Q: Which surface of the target does this nanobody cover?

A: The target is a molluscan protein containing a cytosolic fatty-acid binding domain. The nanobody covers a largely hydrophobic helix face and a nearby loop bearing a phenylalanine, each with a lysine. All structures and binding effects here are computed predictions, not measurements.

Q: The target sequence is: MAEKFVGHWKLEKSDNFDEYMKSMGVNVILRKVGNSITNYEEIRVDGDNWEIYITSTFKNQTLKFKLGEEIDETTMDGRKCKSTFTFEDNKLIQIQKGIKSGECDSHMARHIEGDDTLICTFRNIQKDIATVRTFKRYTP

The starting nanobody, numbered sequentially rather than by an antibody scheme, is: QVQLQESGGGLVQAGGSLRLSCAVSGIAVSRLTVYWYRQAPGKQRELVAIITLDGFTAYADSAKGRFTISRDNTKNTVYLQMDNLKPEDTAVYYCNADFGSSSYWGQGTQVTVSS

Predicted complex (target, then binder):
């Protein structure tokens, strides 16, 4: 089931992403960028070891992790976080914890619909504000 | 080694214009999203303008309509054109870019707007 995540994914649409970013404290300028950029994810899986390569016209990010092990992450908008990934009920779940006082945490779920659709649901844990971002599989 | 260096600041009367430059070395400027920040005495540093890899631009509300960020890949330089300057625009202006896991800052250039 984790093998369904493997491949190349292009962002097709976002729902409520501006409100989610605002709830996470992202300033208005970076929200304008986030709402307008093209976004891609490449996912690789080798047992419990995952790699997610996030690319965009803004900047690129690589997440390399082992399920259950906490990593240090700097978000695309520059927040420093601690993140732990688990695989549950055919979903990749990321708990992203802010480290500065007053920063919110995010529950970030990825799941596959059919063979060609990756659904990313990101939820501000403290404020219960969520975004749904839909990616389509593509051949690069 | 990526380096950023600002220039073009100075003293200008209200209503005047200045063009700031951020000269980039060590990397092609087309590979960077470049930010302009400013910091007035006793205030927090604030983001005023951004230009992305593909040329998308965005501005703080206080700068909208008066400031224009642009990029010249031939000169490896990002500019901030500032028109209709006001005394509240008085600040040290910094250019900034991220590459890899590092953040790079210039040393800043002072802009002073007199009435």
């Amino acid at each position: 089931m984790a093998e369904k995540f493997v491949g190349h994914w292009k962002l097709e649409k976002s729902d409520n992403f501006d409100e989610y970013m605002k709830s996470m404290g992202v300033n208005v300028i970076l929200r304008k960028v986030g709402n307008s950029i093209t976004n891609y994810e490449e996912i690789r899986v080798d047992g419990d070891n995952w790699e997610i390569y996030i690319t965009s016209t803004f900047k690129n990010q690589t997440l390399k992790f082992k399920l259950g092990e906490e990593i240090d992450e700097t978000t695309m908008d520059g927040r420093k976080c601690k993140s732990t990934f688990t695989f549950e009920d055919n979903k990749l779940i990321q708990i992203q914890k802010g480290i500065k006082s007053g920063e919110c945490d995010s529950h970030m779920a990825r799941h596959i619909e059919g063979d060609d659709t990756l659904i990313c649901t990101f939820r501000n844990i403290q404020k219960d504000i969520a975004t749904v971002r839909t990616f389509k599989r593509y051949t690069p | 080694q990526v380096q950023l260096q600002e220039s073009g600041g100075g003293l200008v009367q209200a209503g005047g214009s200045l063009r700031l430059s951020c000269a980039v070395s060590g990397i092609a400027v087309s590979r960077l999203t470049v930010y302009w920040y400013r910091q007035a005495p006793g205030k927090q540093r604030e983001l005023v303008a951004i230009i992305t890899l593909d040329g998308f631009t965005a501005y703080a509300d206080s700068a909208k309509g008066r400031f224009t960020i642009s990029r010249d890949n031939t000169k490896n330089t990002v500019y901030l054109q500032m028109d209709n300057l006001k005394p509240e625009d008085t600040a040290v202006y910094y250019c900034n870019a991220d590459f890899g896991s590092s953040s790079y800052w210039g040393q800043g250039t002072q802009v002073t707007v007199s009435s």

What do the binder replacements Thr52Leu and Asp54Tyr do?

A: In CDR2, Thr52 touches target Val33, and Asp54 touches target Thr57. Predicted binding is far weaker, with no reliable pose. The larger side chains may crowd the interface.

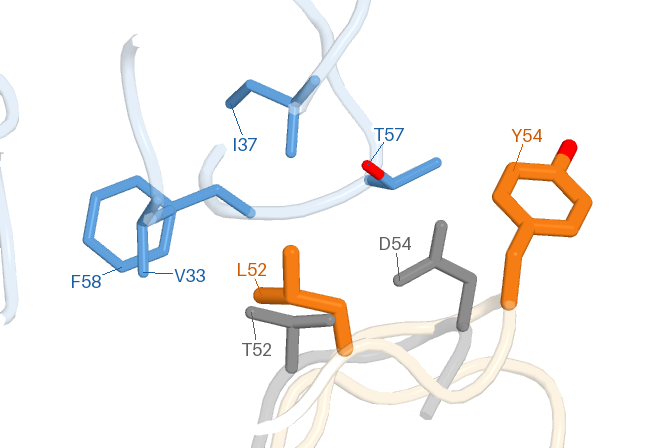
Thr52Leu and Asp54Tyr, old side chains gray and new ones orange, with target Val33, Thr57 and Phe58 in blue. Each close-up shows one of several predicted models, with close polar atoms joined by dashes; some don't hold up in repeat predictions, and the text doesn't count them.

Q: And Thr52Ser with Ala58Glu?

A: Thr52 meets target Val33, while Ala58, also in CDR2, lies against target Lys32. This mutant is a much poorer predicted binder and cannot be placed confidently. Glutamate might pair with lysine, but may fit badly so near the helix.

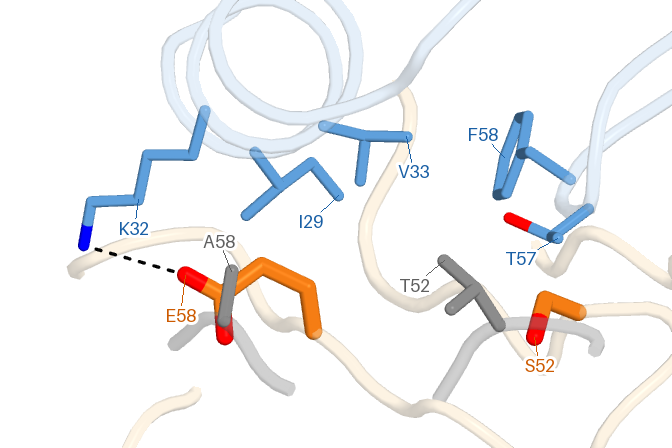
Ala58Glu and Thr52Ser beside target Lys32 and Val33.

Q: What about Tyr35Phe, Thr52Ile and Asp54Gly?

A: Tyr35, in CDR1, rests on target Phe58; the others touch target Val33 and Thr57. The combination is predicted to be very harmful. Its pose is uncertain, and no single replacement can be blamed.

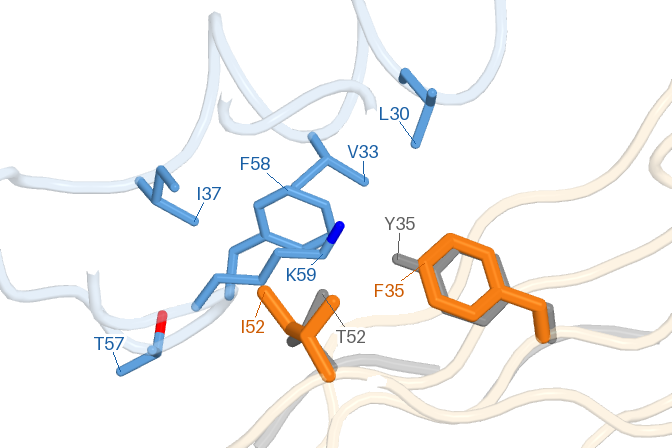
Thr52Ile and Tyr35Phe near target Val33 and Phe58.

Q: Tyr35Asn with Asp54Thr?

A: The original residues contact the target loop at Phe58 and Thr57. Predicted binding is much weaker, without a dependable pose. Asparagine probably cannot supply the ring's broad packing surface.

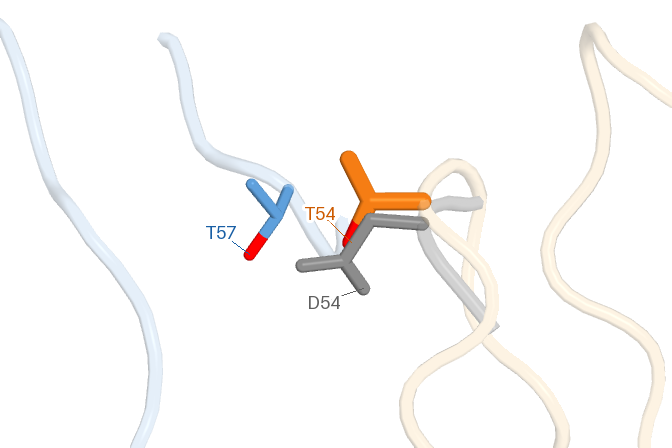
Asp54Thr beside target Thr57.

Q: How do Ile50Arg, Tyr59Ser and Asp98Ser fare?

A: In CDR2, Ile50 touches target Ile29, Val33 and Phe58, and Tyr59's backbone hydrogen-bonds to target Lys32. Asp98, in CDR3, forms a salt bridge with target Lys59. The mutant is a far poorer predicted binder, with no clear placement. Putting charge into a hydrophobic patch and removing a charge pair could both hurt.

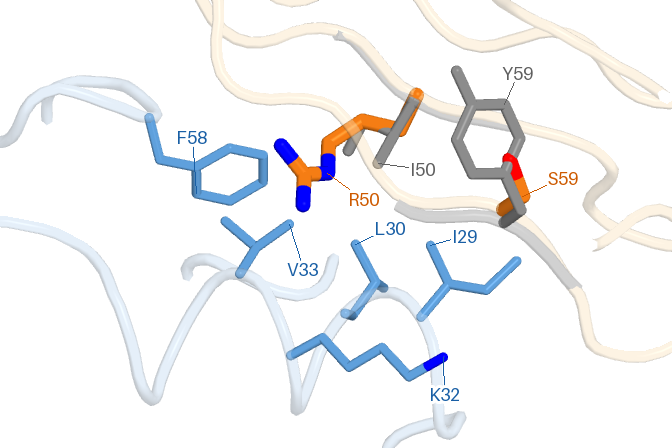
Ile50Arg and Tyr59Ser laid onto the parent's pose, with target Ile29, Lys32, Val33 and Phe58.

Q: And Asp54Asn with Tyr59Trp?

A: Asp54 touches target Thr57, and Tyr59 bonds to target Lys32. Predicted binding is weaker, though the drop is smaller. The pose is too uncertain to show why.

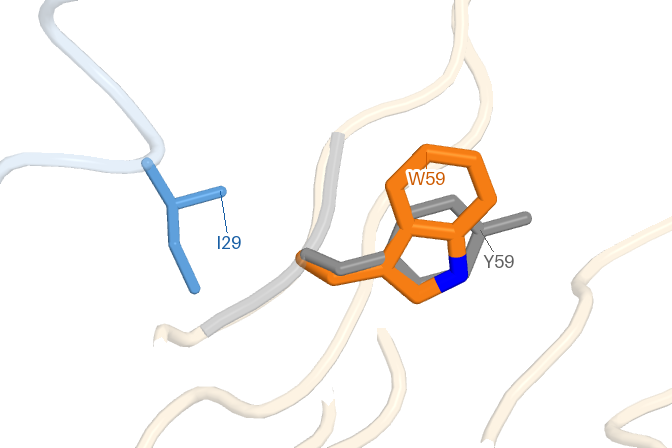
Tyr59Trp near target Ile29.

Q: What happens with Ala58Pro and Tyr59Phe?

A: Both original residues contact target Lys32. The pair is predicted to be helpful, and this mutant becomes the parent sequence, on which further replacements build. Binder Pro58 reaches target Ile29 and Val33 as well as Lys32, binder Phe59 keeps the backbone bond, and Ile50 gains target Leu30. Wider hydrophobic contact with the helix may explain the gain.

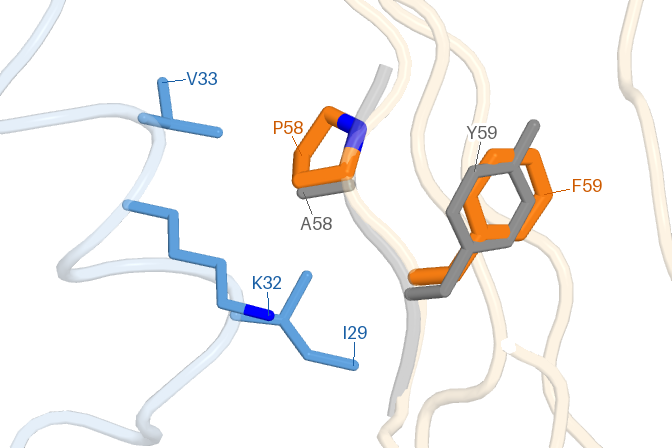
Ala58Pro and Tyr59Phe with target Ile29, Lys32 and Val33.

Q: Tyr35Val, Ile50Leu and Leu53Gly?

A: Tyr35 touches target Phe58, and Ile50 now meets target Ile29 and Leu30. Leu53, in CDR2, lies against target Thr57 and Phe58, bonding backbone to backbone with the former. Predicted binding is far weaker, and the pose is unresolved. Shrinking two side chains may leave the target loop poorly supported.

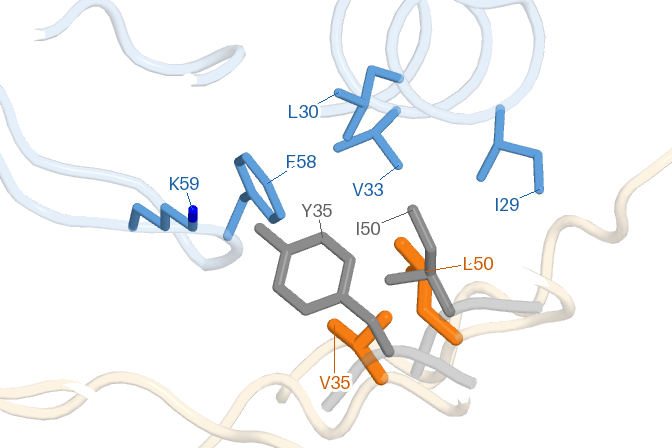
Ile50Leu and Tyr35Val with target Ile29, Leu30 and Phe58.

Q: What about Thr52Arg with Asp98Ala?

A: Thr52 contacts target Val33, and Asp98 pairs with target Lys59. These replacements are predicted to be very harmful, leaving no trustworthy pose. Alanine cannot form the salt bridge, and arginine probably suits the nonpolar surroundings badly.

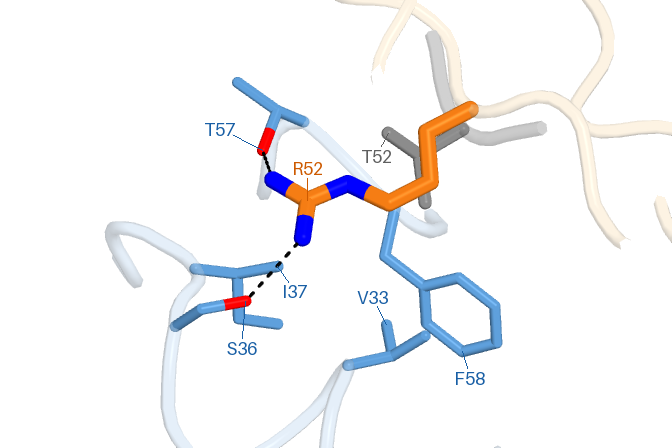
Thr52Arg near target Val33, Thr57 and Phe58.

Q: And Thr52Ile, Asp54Asn and Phe56Ser?

A: Thr52 and Asp54 touch target Val33 and Thr57, respectively; Phe56, in CDR2, covers target Lys32, Val33 and Ser36. The set is predicted to be harmless but no real help, so the parent sequence stays. Ile52 meets target Thr57 and Phe58, Asn54 still touches target Thr57, and Ser56 makes no lasting contact. Gains on the loop may offset losses on the helix.

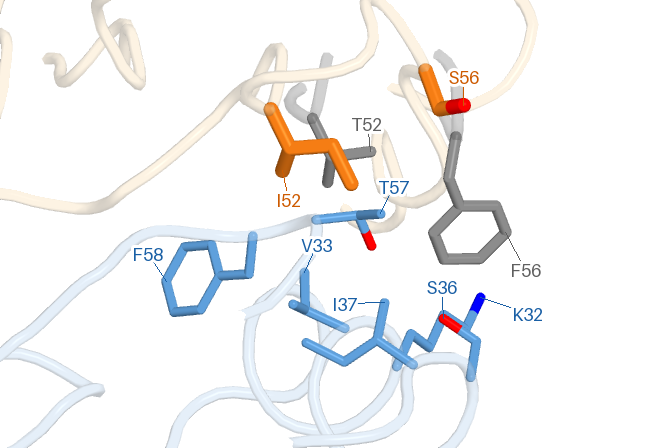
Thr52Ile and Phe56Ser with target Val33, Ser36, Thr57 and Phe58.

Q: Asp54Ile with Pro58Tyr?

A: Asp54 sits against target Thr57, and Pro58 against target Ile29, Lys32 and Val33. The result is a much poorer predicted binder whose placement is unclear. Tyrosine may be too bulky beside the helix.

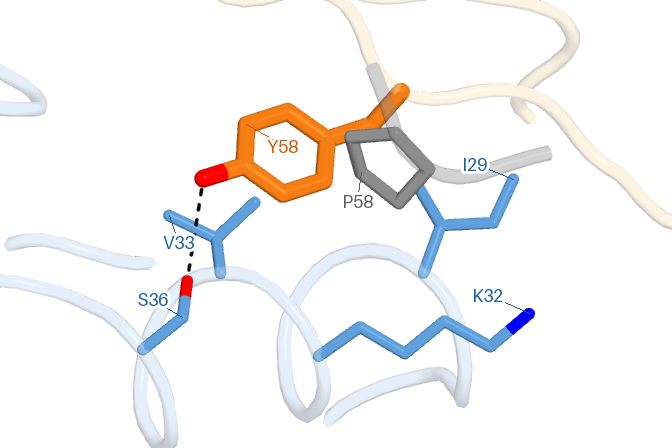
Pro58Tyr beside target Ile29, Lys32 and Val33.

Q: How do Arg31Lys, Ile50Leu and Thr52Ile fare?

A: Arg31, in CDR1, has no stable contact; Ile50 touches target Ile29 and Leu30, and Thr52 target Val33. Predicted binding is stronger, making this the parent sequence. Leu50 meets target Val33 and Phe58, Ile52 touches both plus target Thr57, and binder Asp61 gains a salt bridge with target Lys32. Binder Lys31 stays unengaged. Isoleucine plausibly helps by bridging helix and loop, though its effect is not isolated and earlier mutants containing it bring no gain.

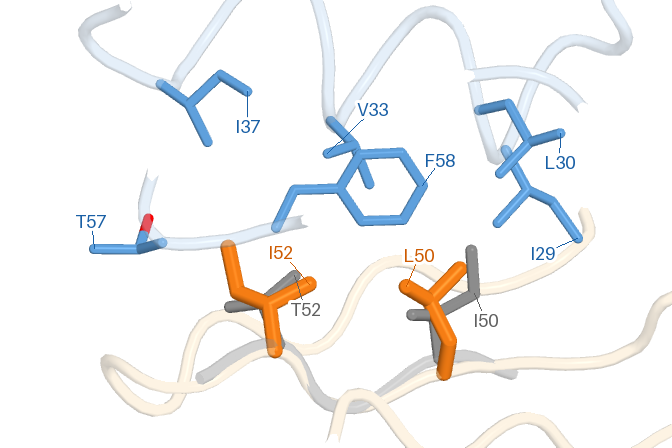
Ile50Leu and Thr52Ile with target Val33, Thr57 and Phe58.

Q: What about Tyr35Gly with Ile52Met?

A: Both parent residues touch target Phe58, and Ile52 also meets target Val33 and Thr57. The pair is predicted to be very harmful, and no convincing pose emerges. Losing the ring and the branched side chain may undo the packing around target Phe58.

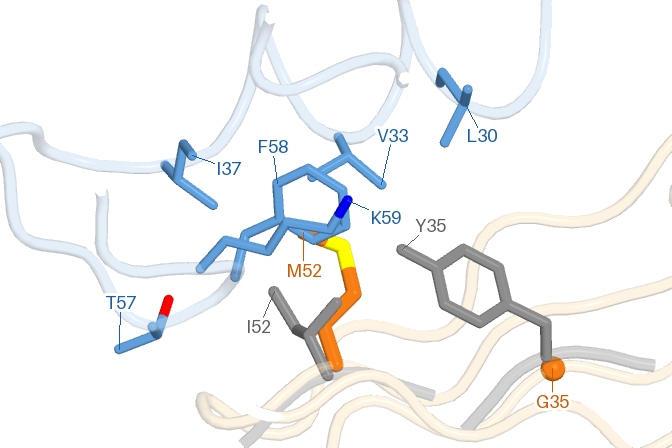
Ile52Met and Tyr35Gly laid onto the parent's pose, with target Val33, Thr57 and Phe58.

Q: Phe56His with Pro58Ile?

A: Together, Phe56 and Pro58 cover target Ile29, Lys32, Val33 and Ser36. Predicted binding is much weaker. His56 holds no steady contact, binder Ile58 misses target Lys32, and Leu50 and Ile52 lose target Val33. Binder Lys64 also approaches target Lys32, suggesting charge repulsion on top of looser packing.

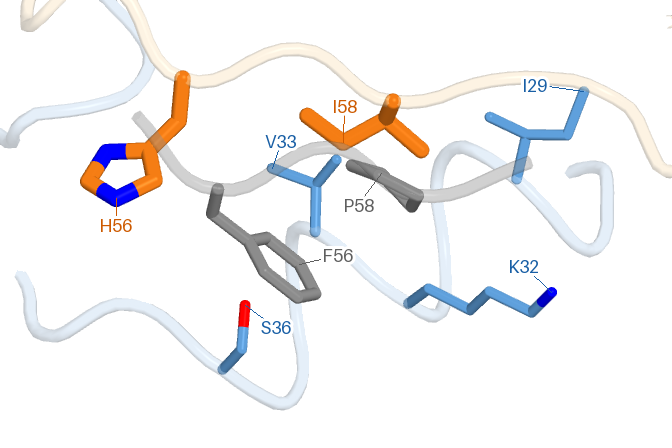
Pro58Ile and Phe56His with target Ile29, Lys32, Val33 and Ser36.

Q: And Ile52Leu, Asp54Asn and Phe59Lys?

A: Ile52 spans target Val33, Thr57 and Phe58, Asp54 now hydrogen-bonds to target Thr57, and binder Phe59's backbone bonds to target Lys32. This is a far poorer predicted binder. The pose shifts, both bonds disappear, Leu52 loses target Thr57, and binder Lys59 only grazes target Lys32. Altered shape and added positive charge may both contribute.

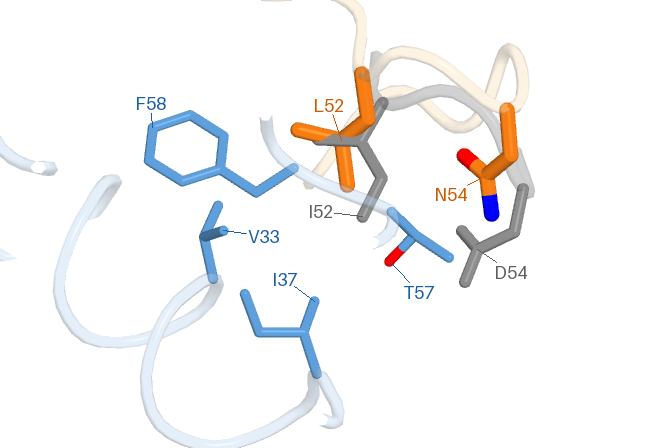
Ile52Leu and Asp54Asn near target Val33, Thr57 and Phe58.

Q: What do Leu50Ile and Pro58Ala do?

A: Leu50 touches target Val33 and Phe58, and Pro58 target Ile29, Lys32 and Val33. Restoring both starting residues is predicted to be helpful, giving a new parent sequence. Ile50 adds target Ile29 to leucine's contacts, while Ala58 touches only target Lys32. With Ile52 present, this pair may simply fit the helix better.

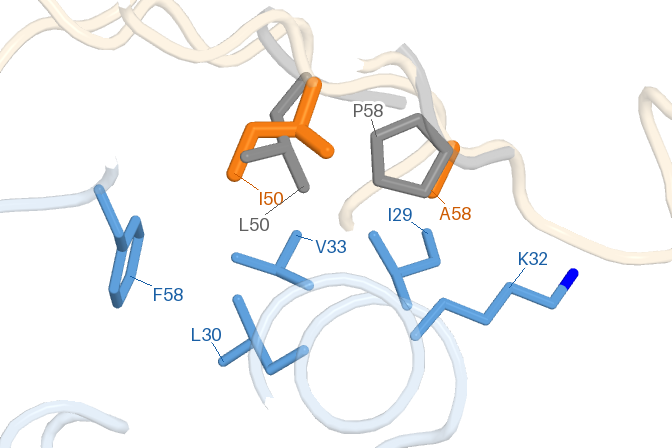
Leu50Ile and Pro58Ala with target Ile29, Lys32, Val33 and Phe58.

Q: Ile52Phe with Ala58Ser?

A: Ile52 contacts target Val33, Thr57 and Phe58, and Ala58 target Lys32. Predicted binding is far weaker, with no reliable pose. The ring may be too large for the space between helix and loop.

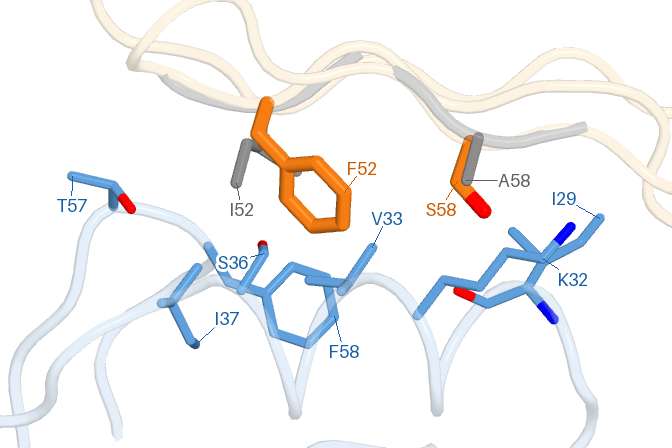
Ile52Phe and Ala58Ser laid onto the parent's pose, with target Lys32, Val33, Thr57 and Phe58.

Q: Which design is best overall?

A: The one carrying Arg31Lys, Thr52Ile and Tyr59Phe, a far better predicted binder than the start. Its sequence is: QVQLQESGGGLVQAGGSLRLSCAVSGIAVSKLTVYWYRQAPGKQRELVAIIILDGFTAFADSAKGRFTISRDNTKNTVYLQMDNLKPEDTAVYYCNADFGSSSYWGQGTQVTVSS

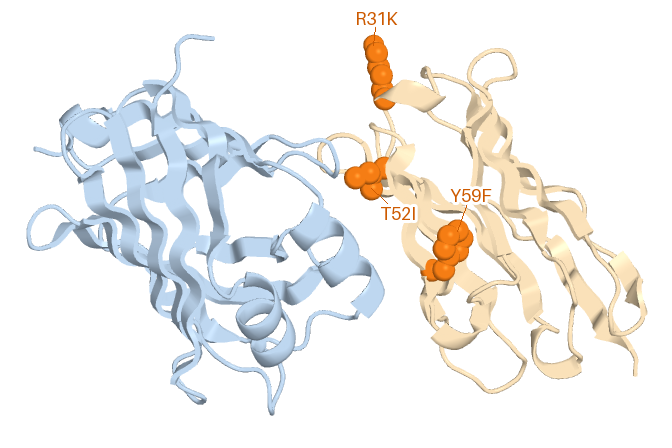
The final complex, target pale blue and binder pale orange, with side chains that differ from the start as orange spheres.

Q: What does this target want from a binder?

A: The predictions favor close hydrophobic packing around target Val33 and Phe58, with branched isoleucines at binder positions 50 and 52 touching both. They favor aromatic rings alongside, binder Tyr35 on the loop and Phe56 on the helix, with framework Leu47 covering target Ile29 and Leu30. Binder position 58 does best compact and nonpolar, as alanine or proline depending on its neighbours.

Polar contacts hold the loop: binder Thr33 bonds to the backbone of target Phe58, binder Leu53 and Asp54 bond to target Thr57, and binder Asp98 pairs with target Lys59.

The predictions disfavor mutants with arginine at binder position 50 or 52, a ring at 52 or 58, a small residue at 35, no acid at 98, or positive charge near target Lys32. Because every mutant combines replacements, these individual preferences remain inferences.